Nanobody variants against a Nocardia lamin tail-like protein

Target, the lamin tail-like protein or one domain of it: MLAAPAQASTPGACLVIENNTRGTVRIIVENYEYKGTTRDIPASAHSFVDHADGRHLVTHDGSWKLTAPRGTWRYNAEQNWGGQCNGTWAYTVG

Starting nanobody, numbered sequentially rather than by an antibody scheme: DVQLVESGGGLVQPGGSLRLSCAASGRTFSDYSFGWFRQAPGKAREFVVAIDDDGYTADAVSLEGRFTISRDNAKNTVYLQINSLRPEDTAVYYCASSLDKLFGYGPGESRFDYWGQGTLVTVSS

Modelled complex:
């Protein structure tokens, strides 16, 4: 069994939460660098997960970990938001 | 431990279709999530699609729904159906697995613990 290639993942992907439900969705970011970051996303809204200064949170190892209601992941490598993101992960609830 | 072996790669023409297989050996196939990644020469490996143990899927938007993952728990096999192939789909395709659920855990490369050796898909006229 060959090991996976050395770290080929692309850090820097942003996180967007898309709430397609009629209620508020709470998410908690579990990535160690952002431990406990919590966001409440209003019904029918979408939002980047950001630092207090408005900069987008970005992955350090290419993956997000969330405590959240059941949802679906999508990745868009071309959604770079003026260079702030190296792609974007979207997590859609509802 | 899980061992993964991809097959089905080869030379195809633009516009064609191809189905890749990932045979998994080891215990508890039905408990694992699986993902497909690809790596073109000189580029970073990128996420294609993933499937959870209960059938939830994740995909890459830029691939425009041309890539479909499925699983057959009876045969311990994961499939990647690739349609409307384009030259930029030329890459080595890798199957990967993890016990982590897609629910809440993004299917980025760092989440997967076990990887296959890859199978080459070449799209050219």

Nothing here is measured; all structures and outcomes are computed predictions.

Carrying Y56W and G106M, the predicted complex appears far less stable than the starting one. In the starting binder, CDR2 residue Y56 rests against target R70, and CDR3 residue G106 forms a backbone hydrogen bond with target W64. The variant cannot be placed reliably, so crowding by either larger side chain is only a guess.

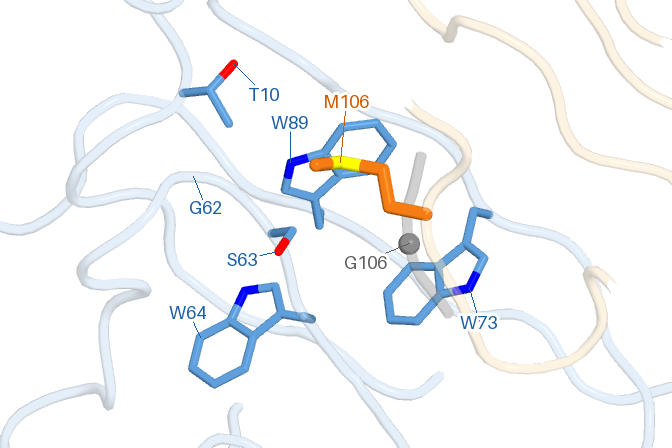
G106M near target W64, W73 and W89, with the old side chain gray, the new orange and target residues blue. Each close-up shows one of several predicted models, with close polar atoms joined by dashes; the discussion ignores those that don't recur across predictions.

The G106S, G108L variant is predicted to bind worse than the starting design. Serine keeps the backbone bond to target W64, hydrogen-bonds to S63 and meets W73 and W89, while leucine reaches target S9. Binder S110, however, loses its hydrogen bonds to target D61 and S63, which may outweigh these gains.

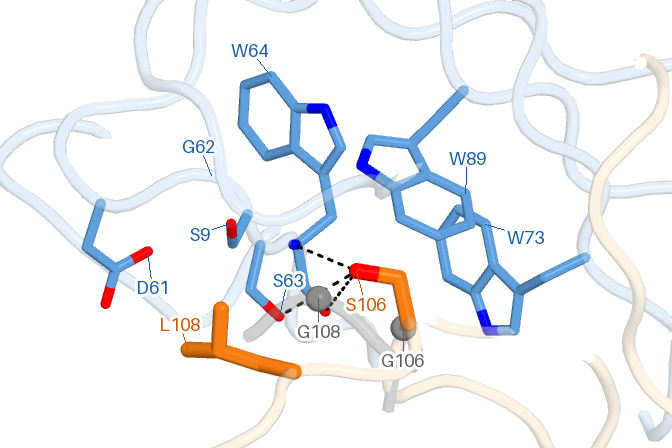
G106S and G108L with target S9, S63, W64, W73 and W89.

For L102F and F103T in CDR3, the model gives greatly improved binding. Position 102 loses its backbone bond to target W73, and threonine only grazes target R70 where phenylalanine lay against P69 and R70. Framework residue R45 gains a backbone bond with target S9, but the contacts hardly explain so large a gain. This becomes the working design.

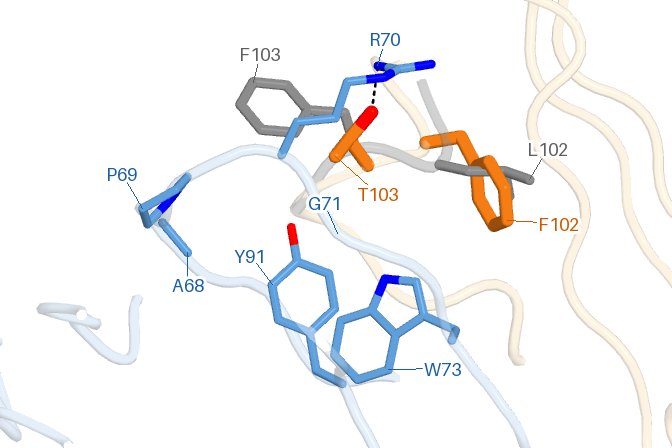
L102F and F103T with target P69, R70, W73 and Y91.

With G104S and Y105G, predicted affinity falls far below that of the working design. Serine preserves the backbone bond to target L66, but glycine removes the ring that lay against target K65. Losing that surface and loosening the loop could both be costly.

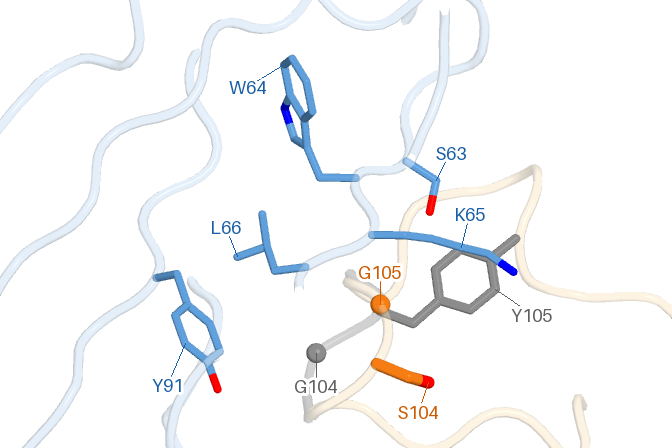
G104S and Y105G with target W64, K65 and L66.

In this model, D53E, G104S and G108T leave the binder much worse at binding. Beforehand, D53 in CDR2 has no lasting target contact, while G104 and G108 bond through their backbones to target L66 and S63. No dependable complex emerges, leaving the cause open.

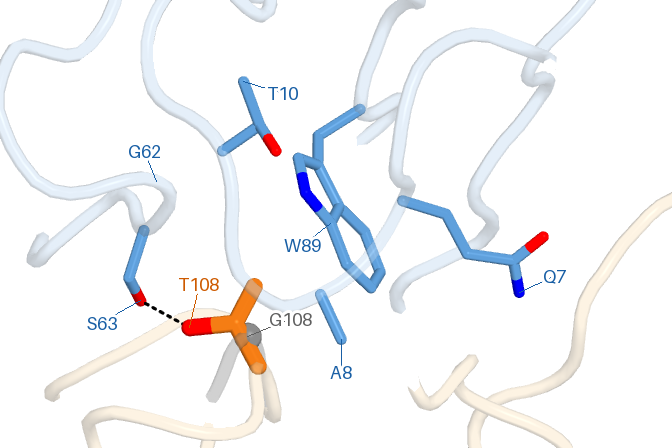
G108T with target G62, S63 and W89.

If we introduce D53E, T57I and G106P, we expect looser binding. The two CDR2 substitutions change little at the interface. Proline, which has no amide hydrogen to donate, trades the backbone bond with target W64 for nonpolar contact with L15, W64, W73 and W89. The fit looks chemically reasonable, but binder R45, G108 and S110 all lose hydrogen bonds.

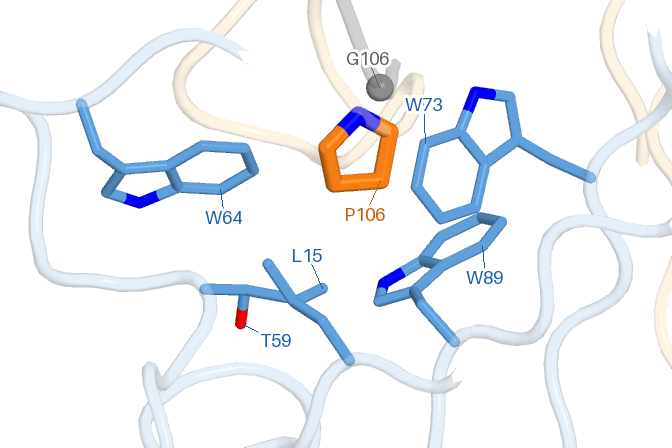
G106P with target L15, W64, W73 and W89.

With G104N, G108S and R111L, the modelled complex is much less stable. Asparagine retains the backbone bond to target L66, serine engages target G62 and S63, and leucine gives up arginine's faint contact with S63. Binder S110 lets go of target D61 and R45 of target S9, suggesting a cost beyond the substituted sites.

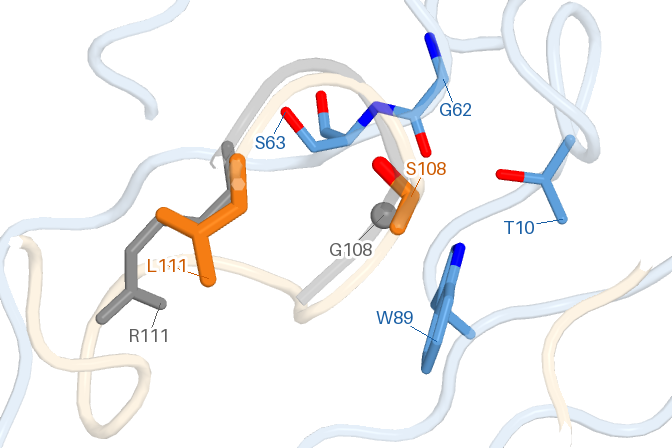
G108S and R111L with target G62, S63 and W89.

The Y56A, G106E, R111Y variant is a far worse binder in prediction, and its position on the target is uncertain. Alanine removes the ring beside target R70, and tyrosine replaces an arginine that only skims target S63. Glutamate may bring a charge among the target's tryptophans, though no single substitution can be blamed.

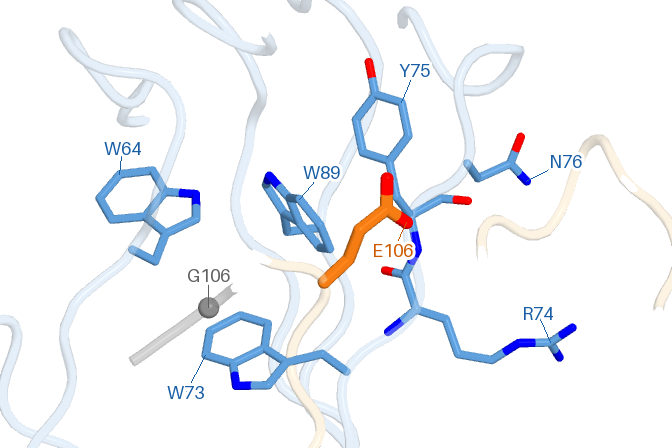
G106E, laid onto the earlier design's pose, with target W64, W73 and W89.

The model returns impaired binding for S98T and G104S. CDR3 position 98 makes no lasting target contact with either side chain, and S104 keeps the backbone bond to target L66. Binder Y105 even gains a hydrogen bond to target K65, so the contacts do not explain the decline.

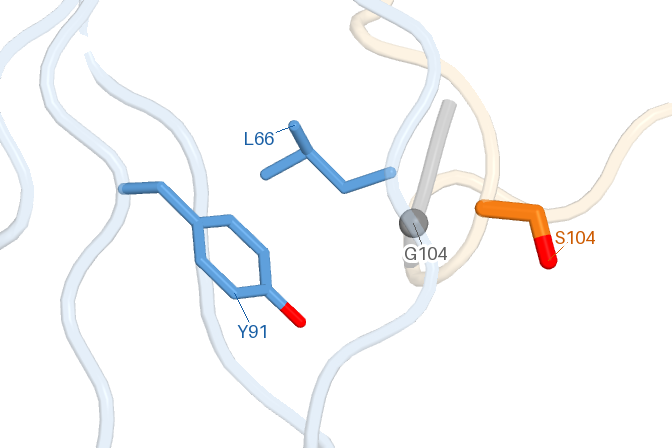
G104S with target L66 and Y91.

For G104L, Y105K and G108T, computed affinity drops sharply. The binder shifts, losing the backbone bonds from 104 and 106 to target L66 and W64, and threonine sits against target T59 and W89 instead of bonding to S63. Lysine abandons tyrosine's contact with target K65, perhaps through charge repulsion.

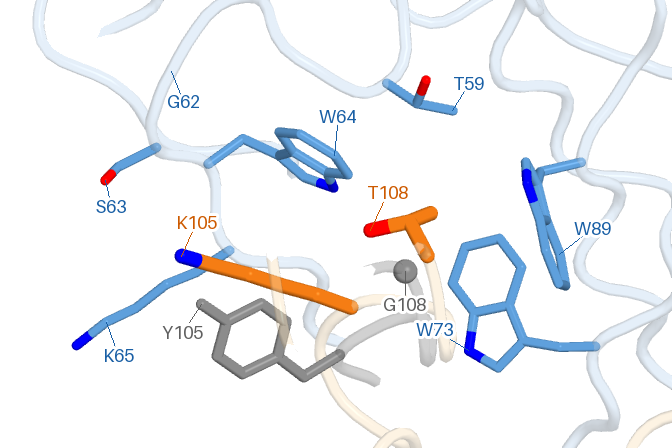
Y105K and G108T with target T59, S63, K65 and W89.

G104L with G106P appears, in this model, to make a poorer binder. Leucine holds the backbone bond to target L66, and proline nestles against target W64, W73 and W89. The binder shifts and again loses hydrogen bonds from R45, G108 and S110, apparently without enough compensation.

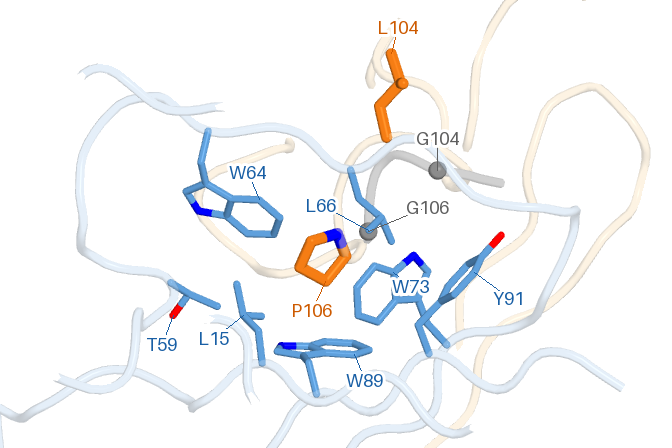
G104L and G106P with target W64, L66, W73 and W89.

Introducing A58V and T103F is expected to loosen binding greatly. Valine in CDR2 meets target W73 as alanine did. Phenylalanine restores contact with target P69 and R70, yet binder Y56 leaves R70 and R45 loses its bond to target S9. This hints that bulk at 103 is unhelpful, although A58V may share the cost.

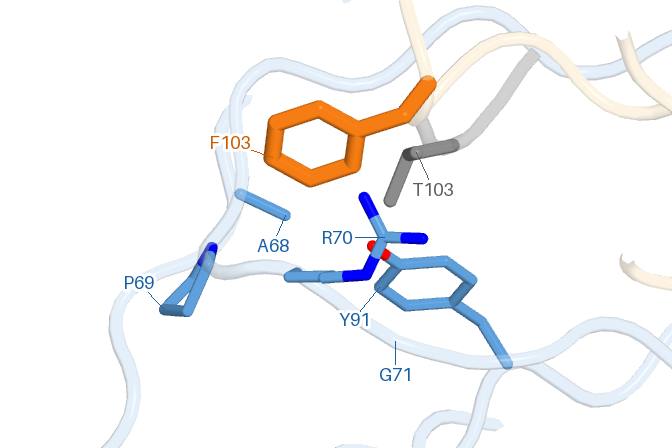
T103F with target P69, R70 and Y91.

Carrying F102Y, G104Y and Y105R, the predicted complex is far less stable. Position 102 still lacks a lasting contact. Y104 leans on target L66 and Y91 but forfeits the backbone bond to L66, and R105 puts a positive charge beside target K65. Both are plausible penalties.

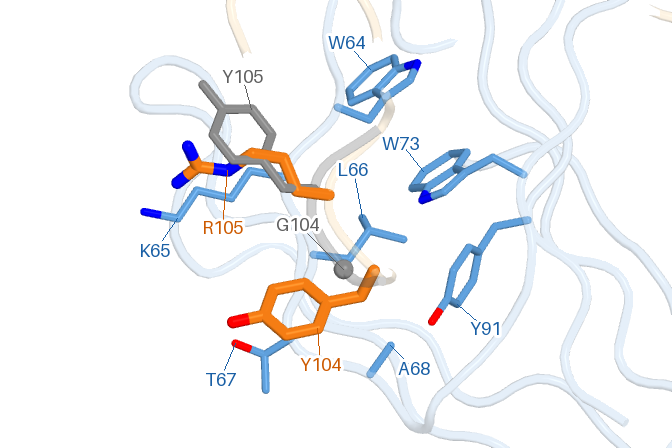
G104Y and Y105R with target K65, L66 and Y91.

The D53E, G104S, G106P variant is predicted to bind better than the working design. E53 makes no lasting target contact. The binder shifts, with proline against target L15, W64, W73 and W89, while serine keeps the backbone bond to L66 and adds one from its hydroxyl. Binder F102, T103 and Y105 gain hydrogen bonds to target W73, A68 and W64, though R45 and G108 lose theirs. Each substitution has appeared in a poorer variant, so the benefit probably lies in the combination. All three are carried into the working design.

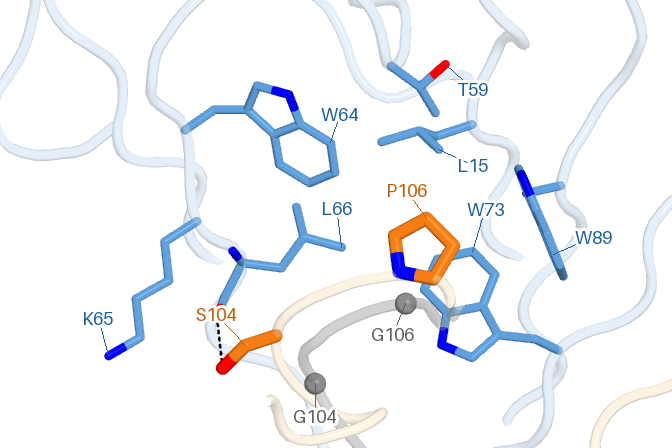
G104S and G106P with target L15, W64, L66, W73 and W89.

For F102Y and S104I, the model gives severely impaired binding. Tyrosine loses phenylalanine's contact and backbone bond with target W73. Isoleucine touches target L66 and Y91 but keeps none of serine's hydrogen bonds, and binder T103 releases target A68. The loop seems to lose its hold on the target's backbone.

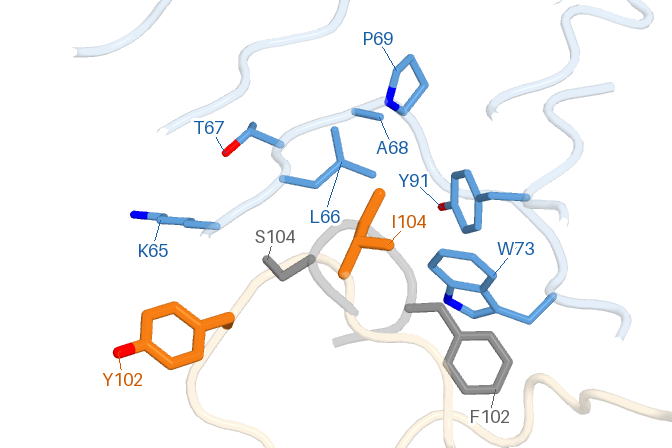
F102Y and S104I with target A68, L66, W73 and Y91.

With F102L and T103L, predicted affinity decreases steeply. L102 keeps the backbone bond to target W73 but not the ring's close contact. L103 meets target Y91, giving up the bond to A68 and contact with R70, and binder Y105 loses its bond to target W64. Nonpolar bulk appears a poor exchange for these interactions.

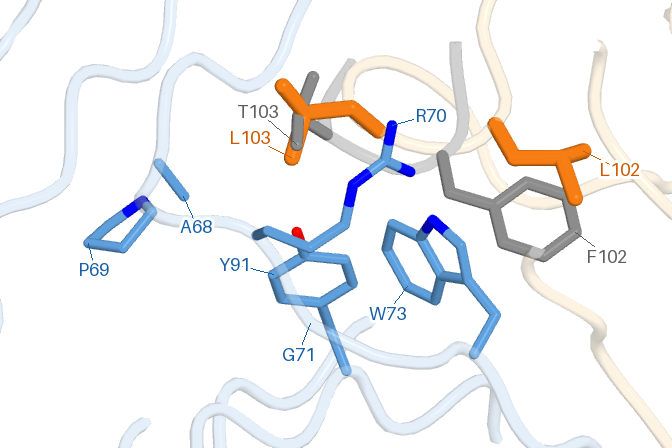
F102L and T103L with target A68, R70, W73 and Y91.

In this model, T57S and G108L leave the binder far worse at binding. In the working design, T57 only brushes target T72 and W73, and G108 brushes W89. The variant finds no reliable placement; the loop may need glycine's flexibility or small size, but that remains conjecture.

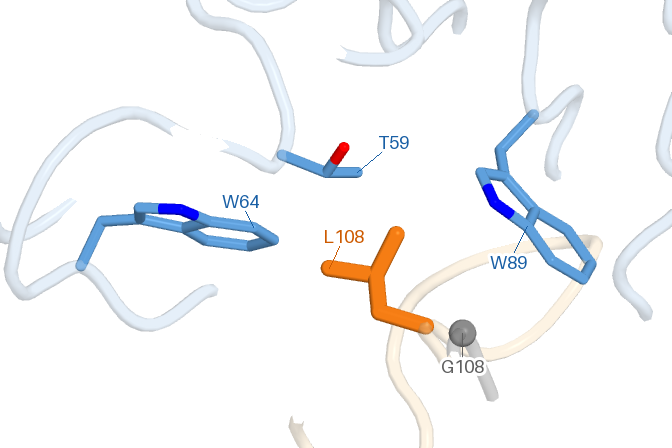
G108L, laid onto the earlier design's pose, with target T59, W64 and W89.

If we introduce D54G, P107E and G108R, we expect much looser binding. Glycine removes the CDR2 salt bridge to target R70, glutamate replaces a proline lying against target W73 and W89, and arginine adds bulk and charge next door. With no trustworthy complex, their effects cannot be separated.

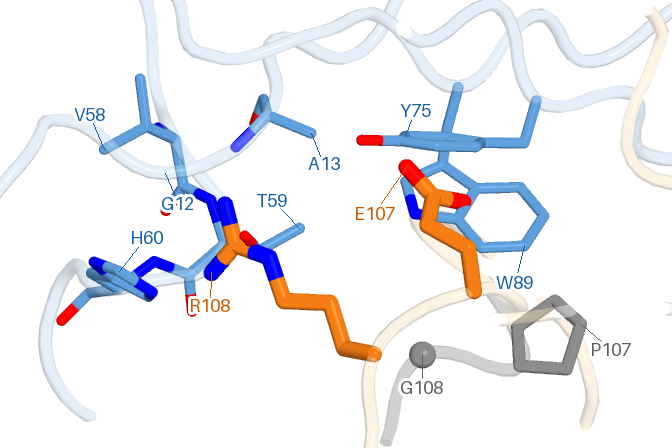
P107E and G108R, laid onto the earlier design's pose, with target T59, Y75 and W89.

The best design overall carries D53E, L102F, F103T, G104S and G106P. Its interface is modelled with confidence, and it is predicted to bind far better than the start.

Final sequence: DVQLVESGGGLVQPGGSLRLSCAASGRTFSDYSFGWFRQAPGKAREFVVAIDEDGYTADAVSLEGRFTISRDNAKNTVYLQINSLRPEDTAVYYCASSLDKFTSYPPGESRFDYWGQGTLVTVSS

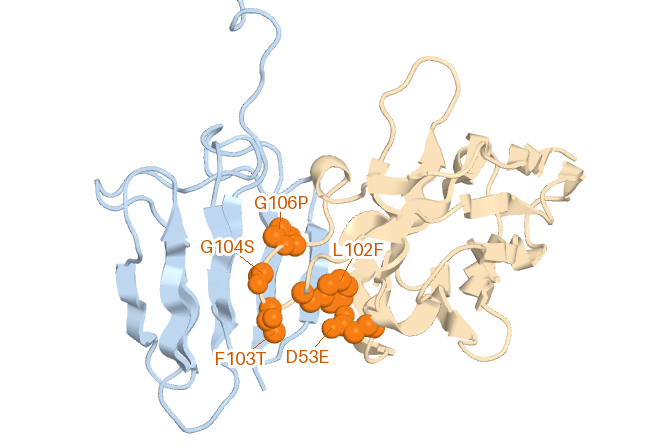
The final complex, with the target pale blue, the binder pale orange and side chains that differ from the start as orange spheres.

The predictions favor a CDR3 that follows the target's backbone from W64 to A68 and covers its tryptophans. On the binder, that means phenylalanine at 102 against target W73, small polar residues at 103 and 104 bonding to A68 and L66, and tyrosine at 105 beside K65. Prolines at 106 and 107 supply compact nonpolar surface for target W73 and W89, although P106 and S104 are favored only together, in a variant that also carries E53.

Outside CDR3, the favored design surrounds target R70 with binder D52, D54 and Y56, and pairs binder D59 with target R74. Binder D59 and V61 bond to the backbone of target Y75, while binder F47 and A58 meet target W89 and W73. These positions are retained rather than individually tested.

The predictions disfavor large residues at binder 103 and 104, positive charge at 105, acids at 106 or 107, and replacement of Y56 or G108. Every variant combines substitutions, so these cautions are inferences from patterns.